# Reshaping a nanobody against a Clostridium head-tail connector protein

The surface covered by this nanobody lay mostly on the helices of its target, a head-tail connector protein from Clostridium. It offered mixed chemistry, with aromatic rings, small side chains and acidic groups close together. The starting design reached it with all three binding loops, CDR1, CDR2 and CDR3.

Target sequence: MELKDIKEYLRLDPEDIDEDIAVSSFLSAAKSYIFTATGINTELYESLNNEAKELYNLAIKLLVSEWYSNRCVNAVHAAKLSFSLDAILTALETEYWRIKNESRNT

Starting nanobody: QVQLVESGGGLVQAEGSLRLSCLVSGDISGLNAAGWYRQAPGKQREFVARIFRSGRTEYADSVRGRFTISKDNSKKTLYLQMGSLQPEDTAVYYCRLLLLLDYWGQGTQVTVSS

Predicted starting complex, target first:
């Protein structure tokens, strides 16, 4: 997941660089958040199957979108995001433990 | 608004034990993760232990078998039980909670004398 991909998801002009520092900071924070919550870092991401990669990328998009939008805060939106994020993080953690156990057995 | 307050640090002799507490001003039943980190003087902050959403735990290799992370939702408290402490465990210890936002405590000093 690159800065240009997240800008596209946020519907930002790819040539408008005014918010690139802030969006890049949110992207880095989202990767850190997912690693802390699930064990999956950028290196382990490359070994995920396609479905898990899609879930990881969606978690990034949801986190960055939430933090980007909260500059103008909507509490109802935040509550809905938390529910969807819970399910995604649970699925990603399950995949982390499957990979870790498989590695231990080989 | 969530606030984290660590306590239980202090000076202890090598091979001793301490229990760190992290009191949370808020409901922690919806945690995405919780953990402890530490920073020794002149070093980067490093991972110590975490509890995942599933309740499974993971530890840094340097503390595995000596430290135990736990939480008590009714007391809104995260714990780190530290045993067989060594001088190399000397650091400021920080609790971290992942709710919707990422929260850090102020840190508590642990000093292990030889």
């Amino acid at each position: 997941m690159e800065l240009k991909d997240i800008k596209e998801y946020l519907r930002l002009d790819p040539e408008d660089i005014d918010e690139d520092i802030a969006v890049s900071s949110f992207l880095s924070a989202a990767k850190s958040y997912i690693f802390t919550a699930t064990g999956i870092n950028t290196e382990l991401y490359e070994s995920l199957n396609n479905e898990a990669k899609e879930l990881y990328n969606l978690a990034i998009k949801l986190l960055v979108s939430e933090w980007y939008s909260n500059r103008c805060v909507n509490a109802v939106h935040a509550a809905k995001l938390s529910f969807s994020l819970d399910a995604i993080l649970t699925a990603l953690e399950t995949e982390y433990w499957r990979i870790k156990n498989e590695s231990r057995n080989t | 608004q969530v606030q984290l307050v660590e306590s239980g640090g202090g000076l202890v002799q090598a091979e001793g034990s301490l229990r760190l507490s992290c009191l949370v001003s808020g409901d922690i039943s919806g945690l995405n993760a919780a953990g402890w980190y530490r920073q020794a003087p002149g070093k980067q902050r490093e991972f110590v232990a975490r509890i995942f959403r599933s309740g499974r735990t993971e530890y840094a290799d340097s503390v595995r078998g000596r430290f135990t992370i736990s939480k008590d939702n009714s007391k809104k408290t995260l714990y780190l039980q530290m045993g067989s402490l060594q001088p190399e465990d000397t650091a400021v210890y920080y609790c971290r909670l992942l709710l919707l936002l990422d929260y850090w405590g102020q840190g508590t000093q642990v000093t292990v004398s030889s």

All structures and binding changes here were computed, and none was measured. Residues are numbered sequentially along each chain, without an antibody numbering scheme. In each round, a script made one or more substitutions in the current lead, the best design up to that point.

Round 1. Owing to the substitution of Arg53 to Tyr in CDR2, the complex was predicted to weaken sharply. The arginine had formed a salt bridge with the target's Asp86, touched its Leu89, and made hydrogen bonds to its Thr90 and Glu93. The variant could not be placed reliably, but losing a positive charge beside an acidic patch was a plausible cause. The starting design stayed.

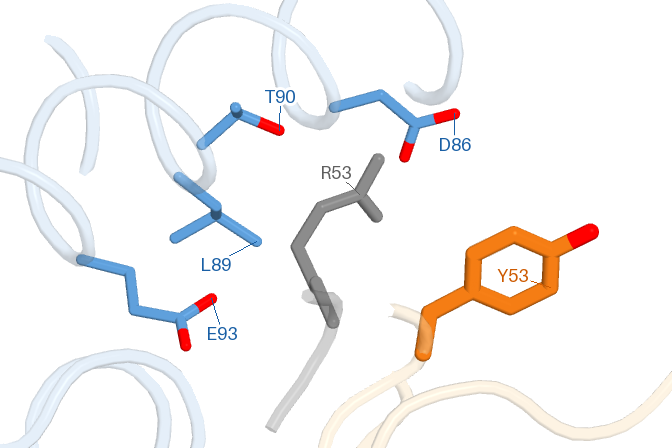
Arg53 to Tyr, overlaid on the earlier pose, with the old side chain gray, the new one orange, and target residues Asp86, Leu89, Thr90 and Glu93 blue. These views use one predicted model apiece and draw its polar contacts as dashes; a bond that most other predictions lack is treated as absent in the text.

Round 2. When Ser54 to Arg was introduced in CDR2, the modelled complex was far weaker, and the change was dropped. The serine had hydrogen bonded to the target's Glu93 through both backbone and side chain. No dependable structure emerged to explain the loss, but a nearby acid was evidently not enough to make arginine welcome.

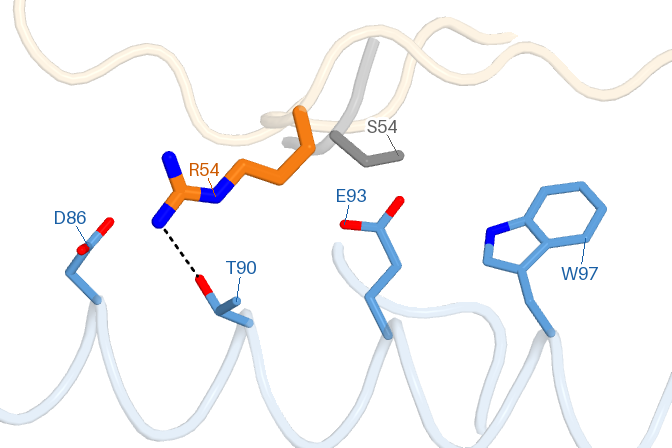
Ser54 to Arg, with target residues Asp86, Thr90, Glu93 and Trp97.

Round 3. Judged against the current lead, the Arg50 to Lys variant had a firmer predicted hold on the target and replaced it. Lysine kept this CDR2 position's charge and its hydrogen bonds to the backbone of target residues Phe35 and Thr36. Nearby, the binder's Glu58 gained contact with the target's Trp97. The slimmer side chain may have let its neighbors settle closer.

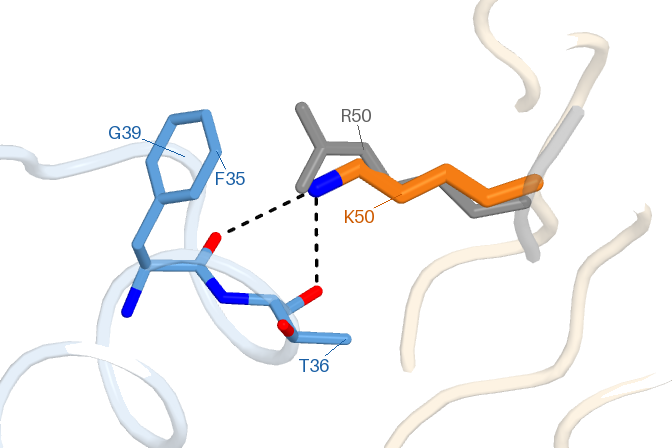
Arg50 to Lys, with target residues Phe35, Thr36 and Gly39.

Round 4. Owing to Gly30 to Ser, Asn32 to Arg, Glu58 to Trp and Leu100 to Met together, the computed complex strengthened, and all four were carried forward. In CDR1, position 30 still had no lasting contact, while Arg32 traded asparagine's hydrogen bond to the target's Tyr33 for one to Thr90 and a salt bridge with Asp86. In CDR2, Trp58 gave up glutamate's salt bridge to the target's Lys100, but its broad ring reached target residues Phe35 and Gly39 while keeping Tyr96 and Trp97. In CDR3, where leucine had only grazed the surface, Met100 settled against the target's Leu63, Glu66 and Leu85. Binder residues Ala33, Lys50 and Phe52 lost some contact, and no single substitution could be credited with the net gain.

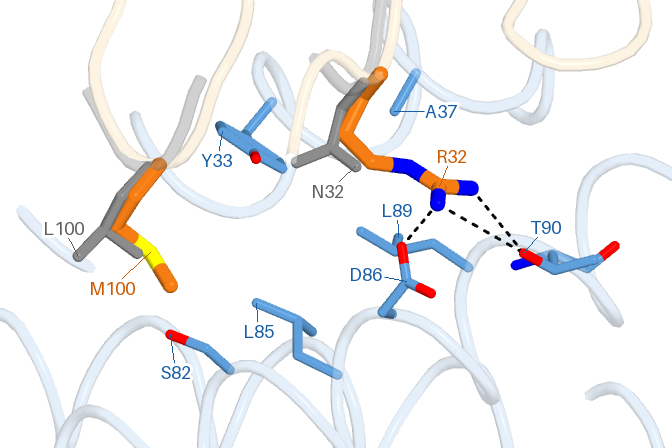
Leu100 to Met and Asn32 to Arg, with target residues including Tyr33, Leu85, Asp86 and Thr90.

Round 5. With Arg56 to Leu in CDR2, the predicted complex was much weaker, so arginine stayed. It had rested against the target's Trp97, whereas the variant found no convincing placement. A positive side chain can interact favorably with an aromatic ring, and leucine's hydrophobicity may have been a poor replacement.

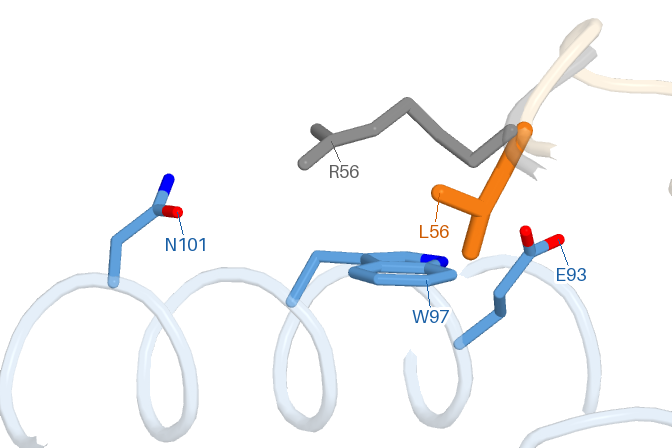
Arg56 to Leu, overlaid on the earlier pose, with target residues Glu93, Trp97 and Asn101.

Round 6. Compared with the current lead, the Ser54 to Leu variant's modelled hold was neither firmer nor looser, and serine was retained. Leucine lost the side-chain hydrogen bond to the target's Glu93, kept the backbone one, and leaned against Glu93 and Thr94. The binder's Arg32 and Arg53 also picked up polar contacts. These gains may have offset the loss, and the tolerance for leucine suggested that arginine's trouble here involved its length or charge.

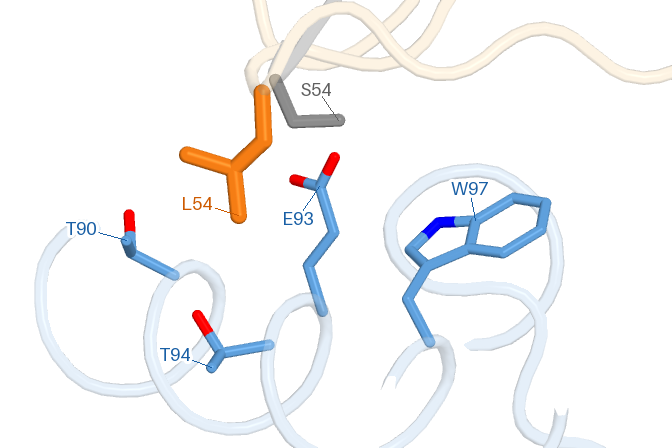
Ser54 to Leu, with target residues Thr90, Glu93, Thr94 and Trp97.

Round 7. The combination of Phe52 to Met, Trp58 to His, Leu98 to Ile and Met100 to Phe greatly weakened the predicted complex and was discarded. All four original residues had supplied packing, with Phe52 spanning the target's Ala37 to Gly39, Glu93 and Trp97, and Leu98 covering its Tyr33, Thr36 and Ala37. The variant's position was uncertain, and this round alone could not divide the blame.

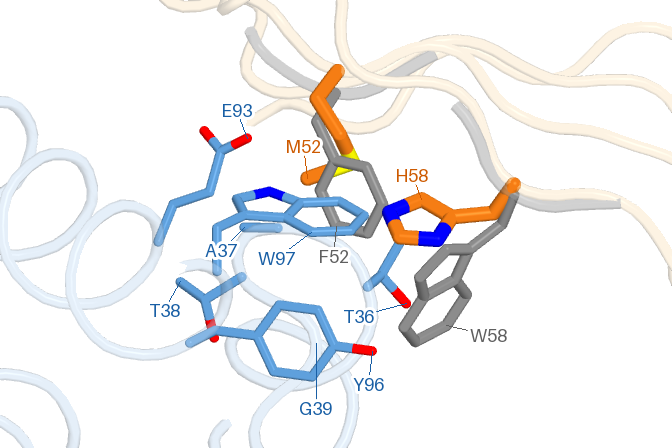
Phe52 to Met and Trp58 to His, overlaid on the earlier pose, with target residues including Ala37, Gly39, Tyr96 and Trp97.

Round 8. When Arg32 to Ile, Phe52 to Tyr, Arg53 to Thr and Trp58 to Phe were introduced, the computed complex was far weaker. Both arginines' salt bridges to the target's Asp86 vanished, although Thr53 hydrogen bonded to it, and the nanobody shifted. Ile32 lay against the target's Tyr33, Ser82, Leu85 and Leu89, while the rings at binder positions 52 and 58 left the target's Phe35 to Gly39 stretch. The new contacts apparently could not repay those losses, and the set was dropped.

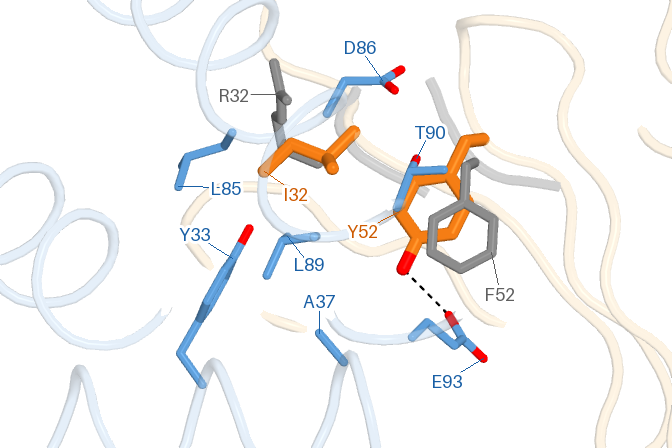
Phe52 to Tyr and Arg32 to Ile, with the old binder overlaid on the new pose and target residues including Tyr33, Asp86, Leu89 and Glu93.

Round 9. Against the current lead, the Arg32 to Met variant had a much looser predicted hold and was rejected. It gave no trustworthy arrangement to inspect. Methionine could in principle preserve arginine's contact with the target's Leu89, but not the salt bridge to Asp86 or a comparable hydrogen bond to Thr90, which pointed to the charged tip as the valuable part.

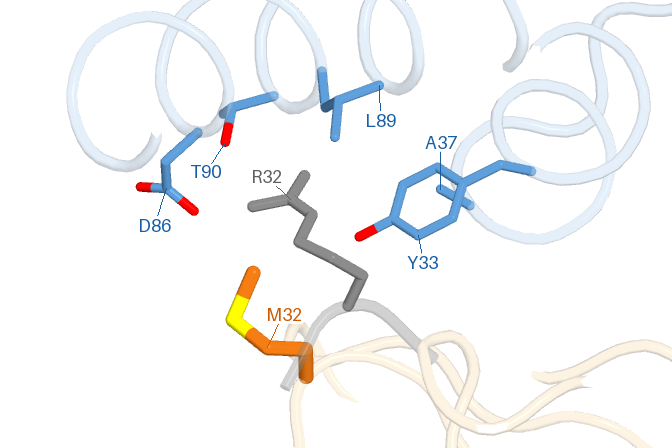
Arg32 to Met, overlaid on the earlier pose, with target residues including Asp86, Leu89 and Thr90.

Round 10. Owing to Ala33 to Ser, Arg53 to Lys, Arg56 to Ile and Thr57 to Leu, the modelled complex weakened severely, and none was kept. The binder's Ala33 and Thr57 had only brushed the target, while its two arginines had engaged target residues Asp86 and Trp97. No clear binding mode emerged. Losing Arg56 was a reasonable suspect after round 5, though the other changes could have contributed.

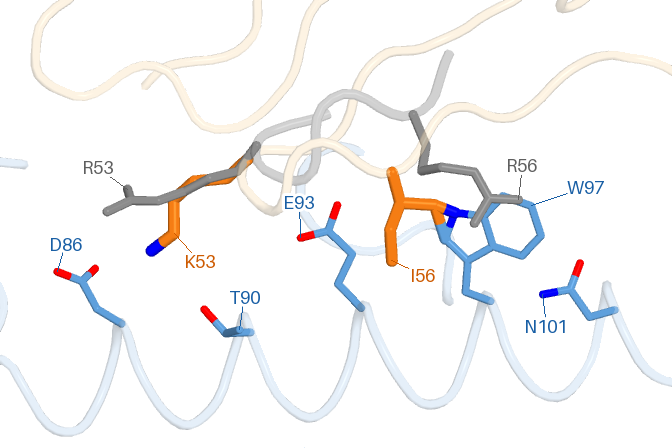
Arg53 to Lys and Arg56 to Ile, with target residues including Asp86, Glu93 and Trp97.

Round 11. When Trp58 to Leu was introduced, the predicted complex was weaker, so tryptophan stayed. Leucine merely skimmed the target's Tyr96 and Lys100, where the larger ring had covered Phe35, Gly39, Tyr96 and Trp97 and hydrogen bonded to Tyr96. The binder's Arg32 also changed partners, and its Met100 lost the target's Leu85. Reduced coverage of the aromatic patch was the likeliest explanation.

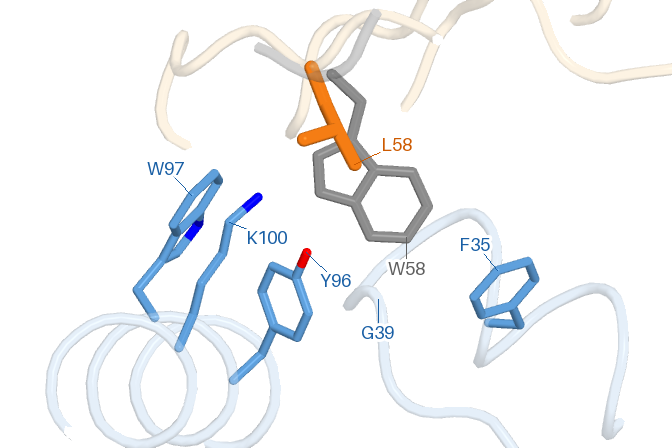
Trp58 to Leu, with target residues Phe35, Gly39, Tyr96, Trp97 and Lys100.

Round 12. Judged against the current lead, the Phe52 to Tyr variant's computed hold was far looser, and it was set aside. Phenylalanine had sat between the target's Ala37 to Gly39 segment and its Glu93 and Trp97. The variant could not be positioned with confidence, but its added hydroxyl may have been hard to fit or satisfy there.

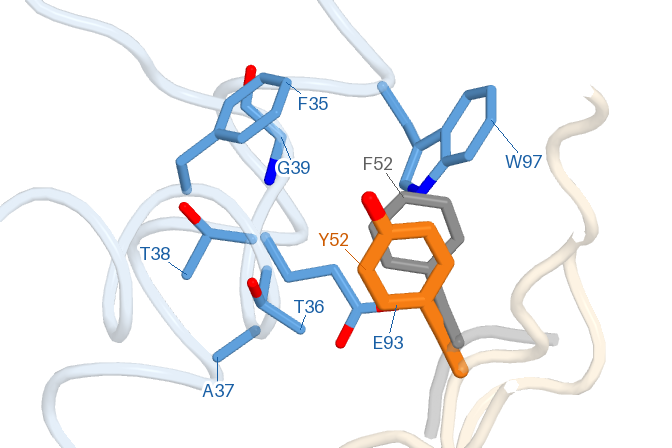
Phe52 to Tyr, with target residues including Ala37, Thr38, Glu93 and Trp97.

Round 13. Changing Phe52 to Met caused the predicted complex to weaken greatly, again without a reliable structure, and phenylalanine remained. Methionine is hydrophobic but flexible, and lacks the flat face that had met the target. Together with round 12, this suggested a site sensitive to both shape and polarity.

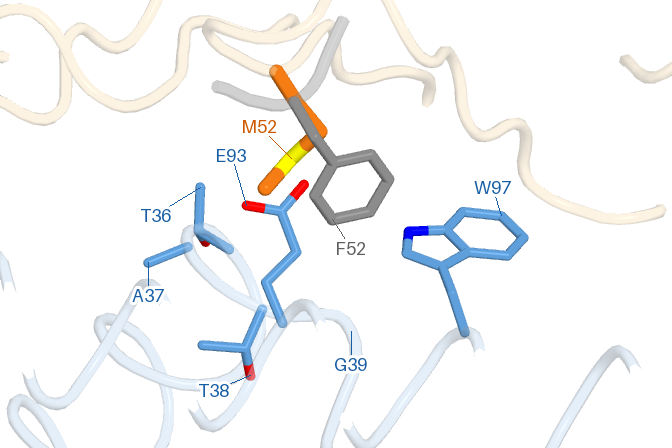
Phe52 to Met, with target residues including Ala37, Gly39, Glu93 and Trp97.

Round 14. With Ala33 to Tyr, Phe52 to Tyr, Thr57 to Met and Trp58 to Val in place, the modelled complex was much weaker and was not pursued. The binder's new Tyr33 met the target's Thr36, and its Met57 found no stable partner. Tyr52 kept most of phenylalanine's contacts but lost the target's Gly39, while Val58 retained only the target's Trp97. The binder's Lys50 and Met100 lost contacts too. The result fit the earlier sensitivity at positions 52 and 58 without isolating either.

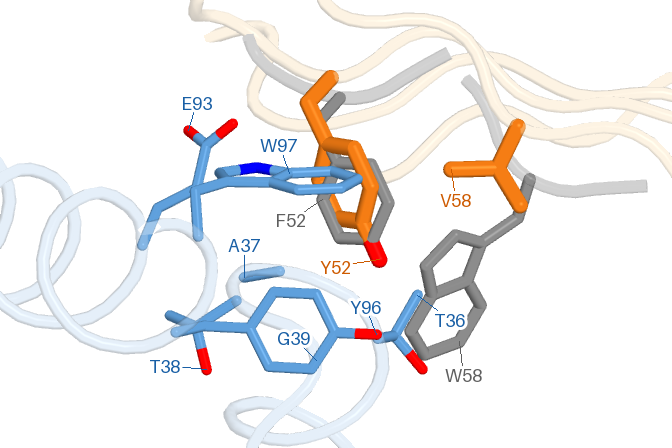
Phe52 to Tyr and Trp58 to Val, with target residues including Thr38, Gly39, Tyr96 and Trp97.

Round 15. Relative to the current lead, the Met100 to Phe variant's predicted hold was about the same, so methionine stayed. The ring kept contact with the target's Glu66 and exchanged Leu63 and Leu85 for Trp67, Ala79 and Leu81. This largely nonpolar region seemed able to accommodate either hydrophobic shape.

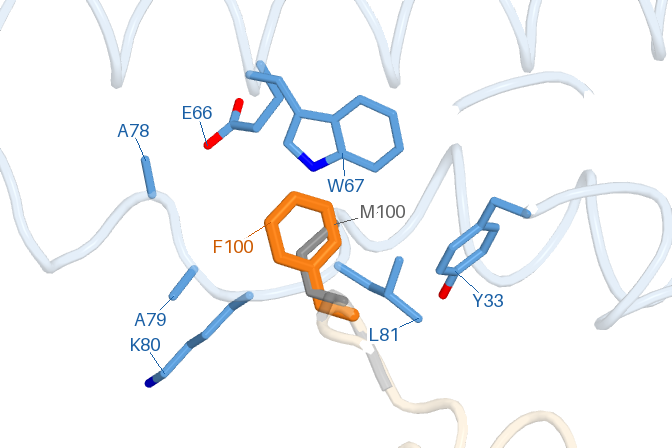
Met100 to Phe, with target residues including Glu66, Trp67, Ala79 and Leu81.

Round 16. Owing to Arg96 to Gly in CDR3, the computed complex weakened sharply, and the change was dropped. In the current lead this arginine made only glancing contact with the target's Thr36, and the variant had no well-defined placement, so contacts did not explain the result. Glycine's flexibility may have unsettled the base of the loop.

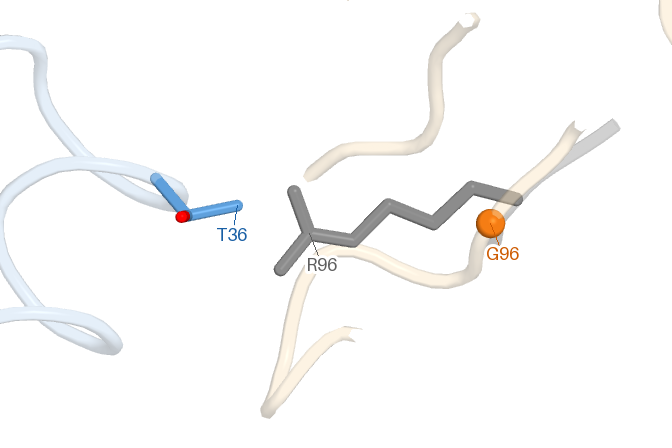
Arg96 to Gly, with target residue Thr36.

Round 17. When Leu101 to Tyr was introduced in CDR3, the predicted complex was tighter, and the variant became the current lead. Leucine had made no consistent contact, whereas tyrosine lay against the target's Trp67 and His77, whose rings probably suited an aromatic partner. In CDR1, Ser30 gained packing and a hydrogen bond to the backbone of the target's Leu81, and Arg32 bonded to the backbone of the target's Asp86.

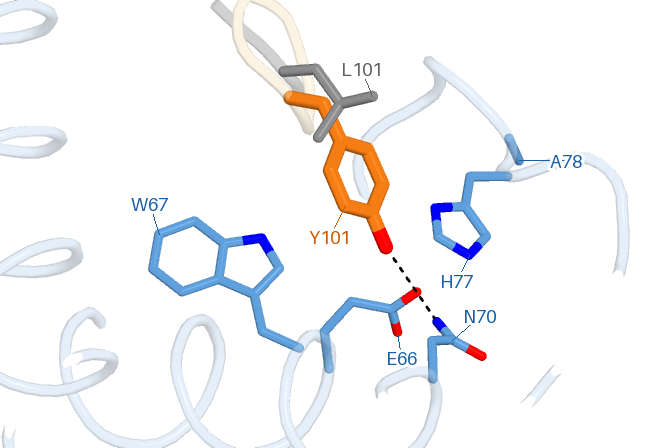
Leu101 to Tyr, with target residues including Trp67, Asn70 and His77.

Round 18. Judged against that new lead, the Leu99 to Ser variant had a far looser modelled hold and was rejected. Serine kept this CDR3 position's backbone hydrogen bond to the target's Tyr33 but lost leucine's contact with Ala79. The backbone pairing between the binder's Met100 and the target's Ala79 also disappeared, as did hydrogen bonds from binder residues Arg32 and Ser54. Leucine may have helped seat the whole loop.

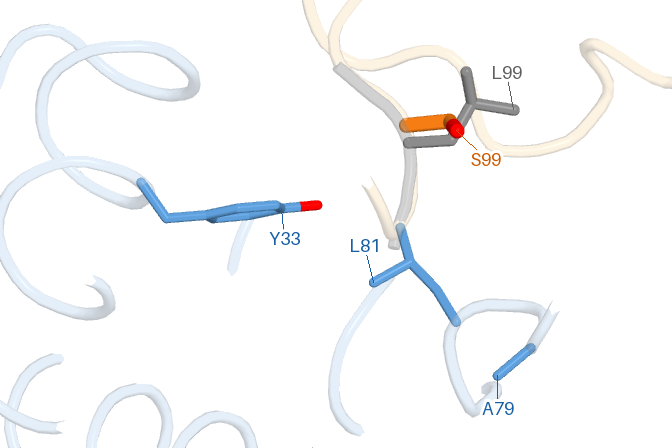
Leu99 to Ser, with target residues Tyr33, Ala79 and Leu81.

The best design overall came from round 17 and was predicted to bind far better than the starting nanobody. It carried Gly30 to Ser, Asn32 to Arg, Arg50 to Lys, Glu58 to Trp, Leu100 to Met and Leu101 to Tyr.

Final nanobody: QVQLVESGGGLVQAEGSLRLSCLVSGDISSLRAAGWYRQAPGKQREFVAKIFRSGRTWYADSVRGRFTISKDNSKKTLYLQMGSLQPEDTAVYYCRLLLMYDYWGQGTQVTVSS

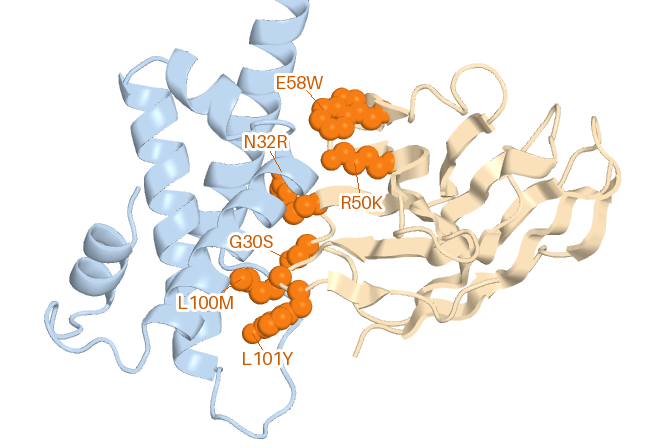
The whole final complex, with the target pale blue, the binder pale orange, and side chains that differ from the start as orange spheres.

For this target, the predictions favored matching each part of the surface with its own chemistry. Around the target's acidic Asp86, they favored arginines at binder positions 32 and 53. Across the target's Phe35 to Gly39 stretch and its Tyr96 and Trp97, they favored a binder with an unsubstituted phenyl ring at 52 and a broad tryptophan at 58, supported by Lys50 and Arg56. From the target's Tyr33 across to its Trp67 and the loop around Ala79, they favored a hydrophobic CDR3, with leucine at 99, methionine or phenylalanine at 100 and tyrosine at 101. The binder's Leu98 also sat in this region but was never tested alone.

The predictions disfavored removing the charge at binder positions 32, 53 or 56, putting tyrosine or methionine at 52, and shrinking the side chains at 58 or 99. They accepted serine or leucine at 54 but not arginine, and they argued against glycine at 96, however little that position touched the target.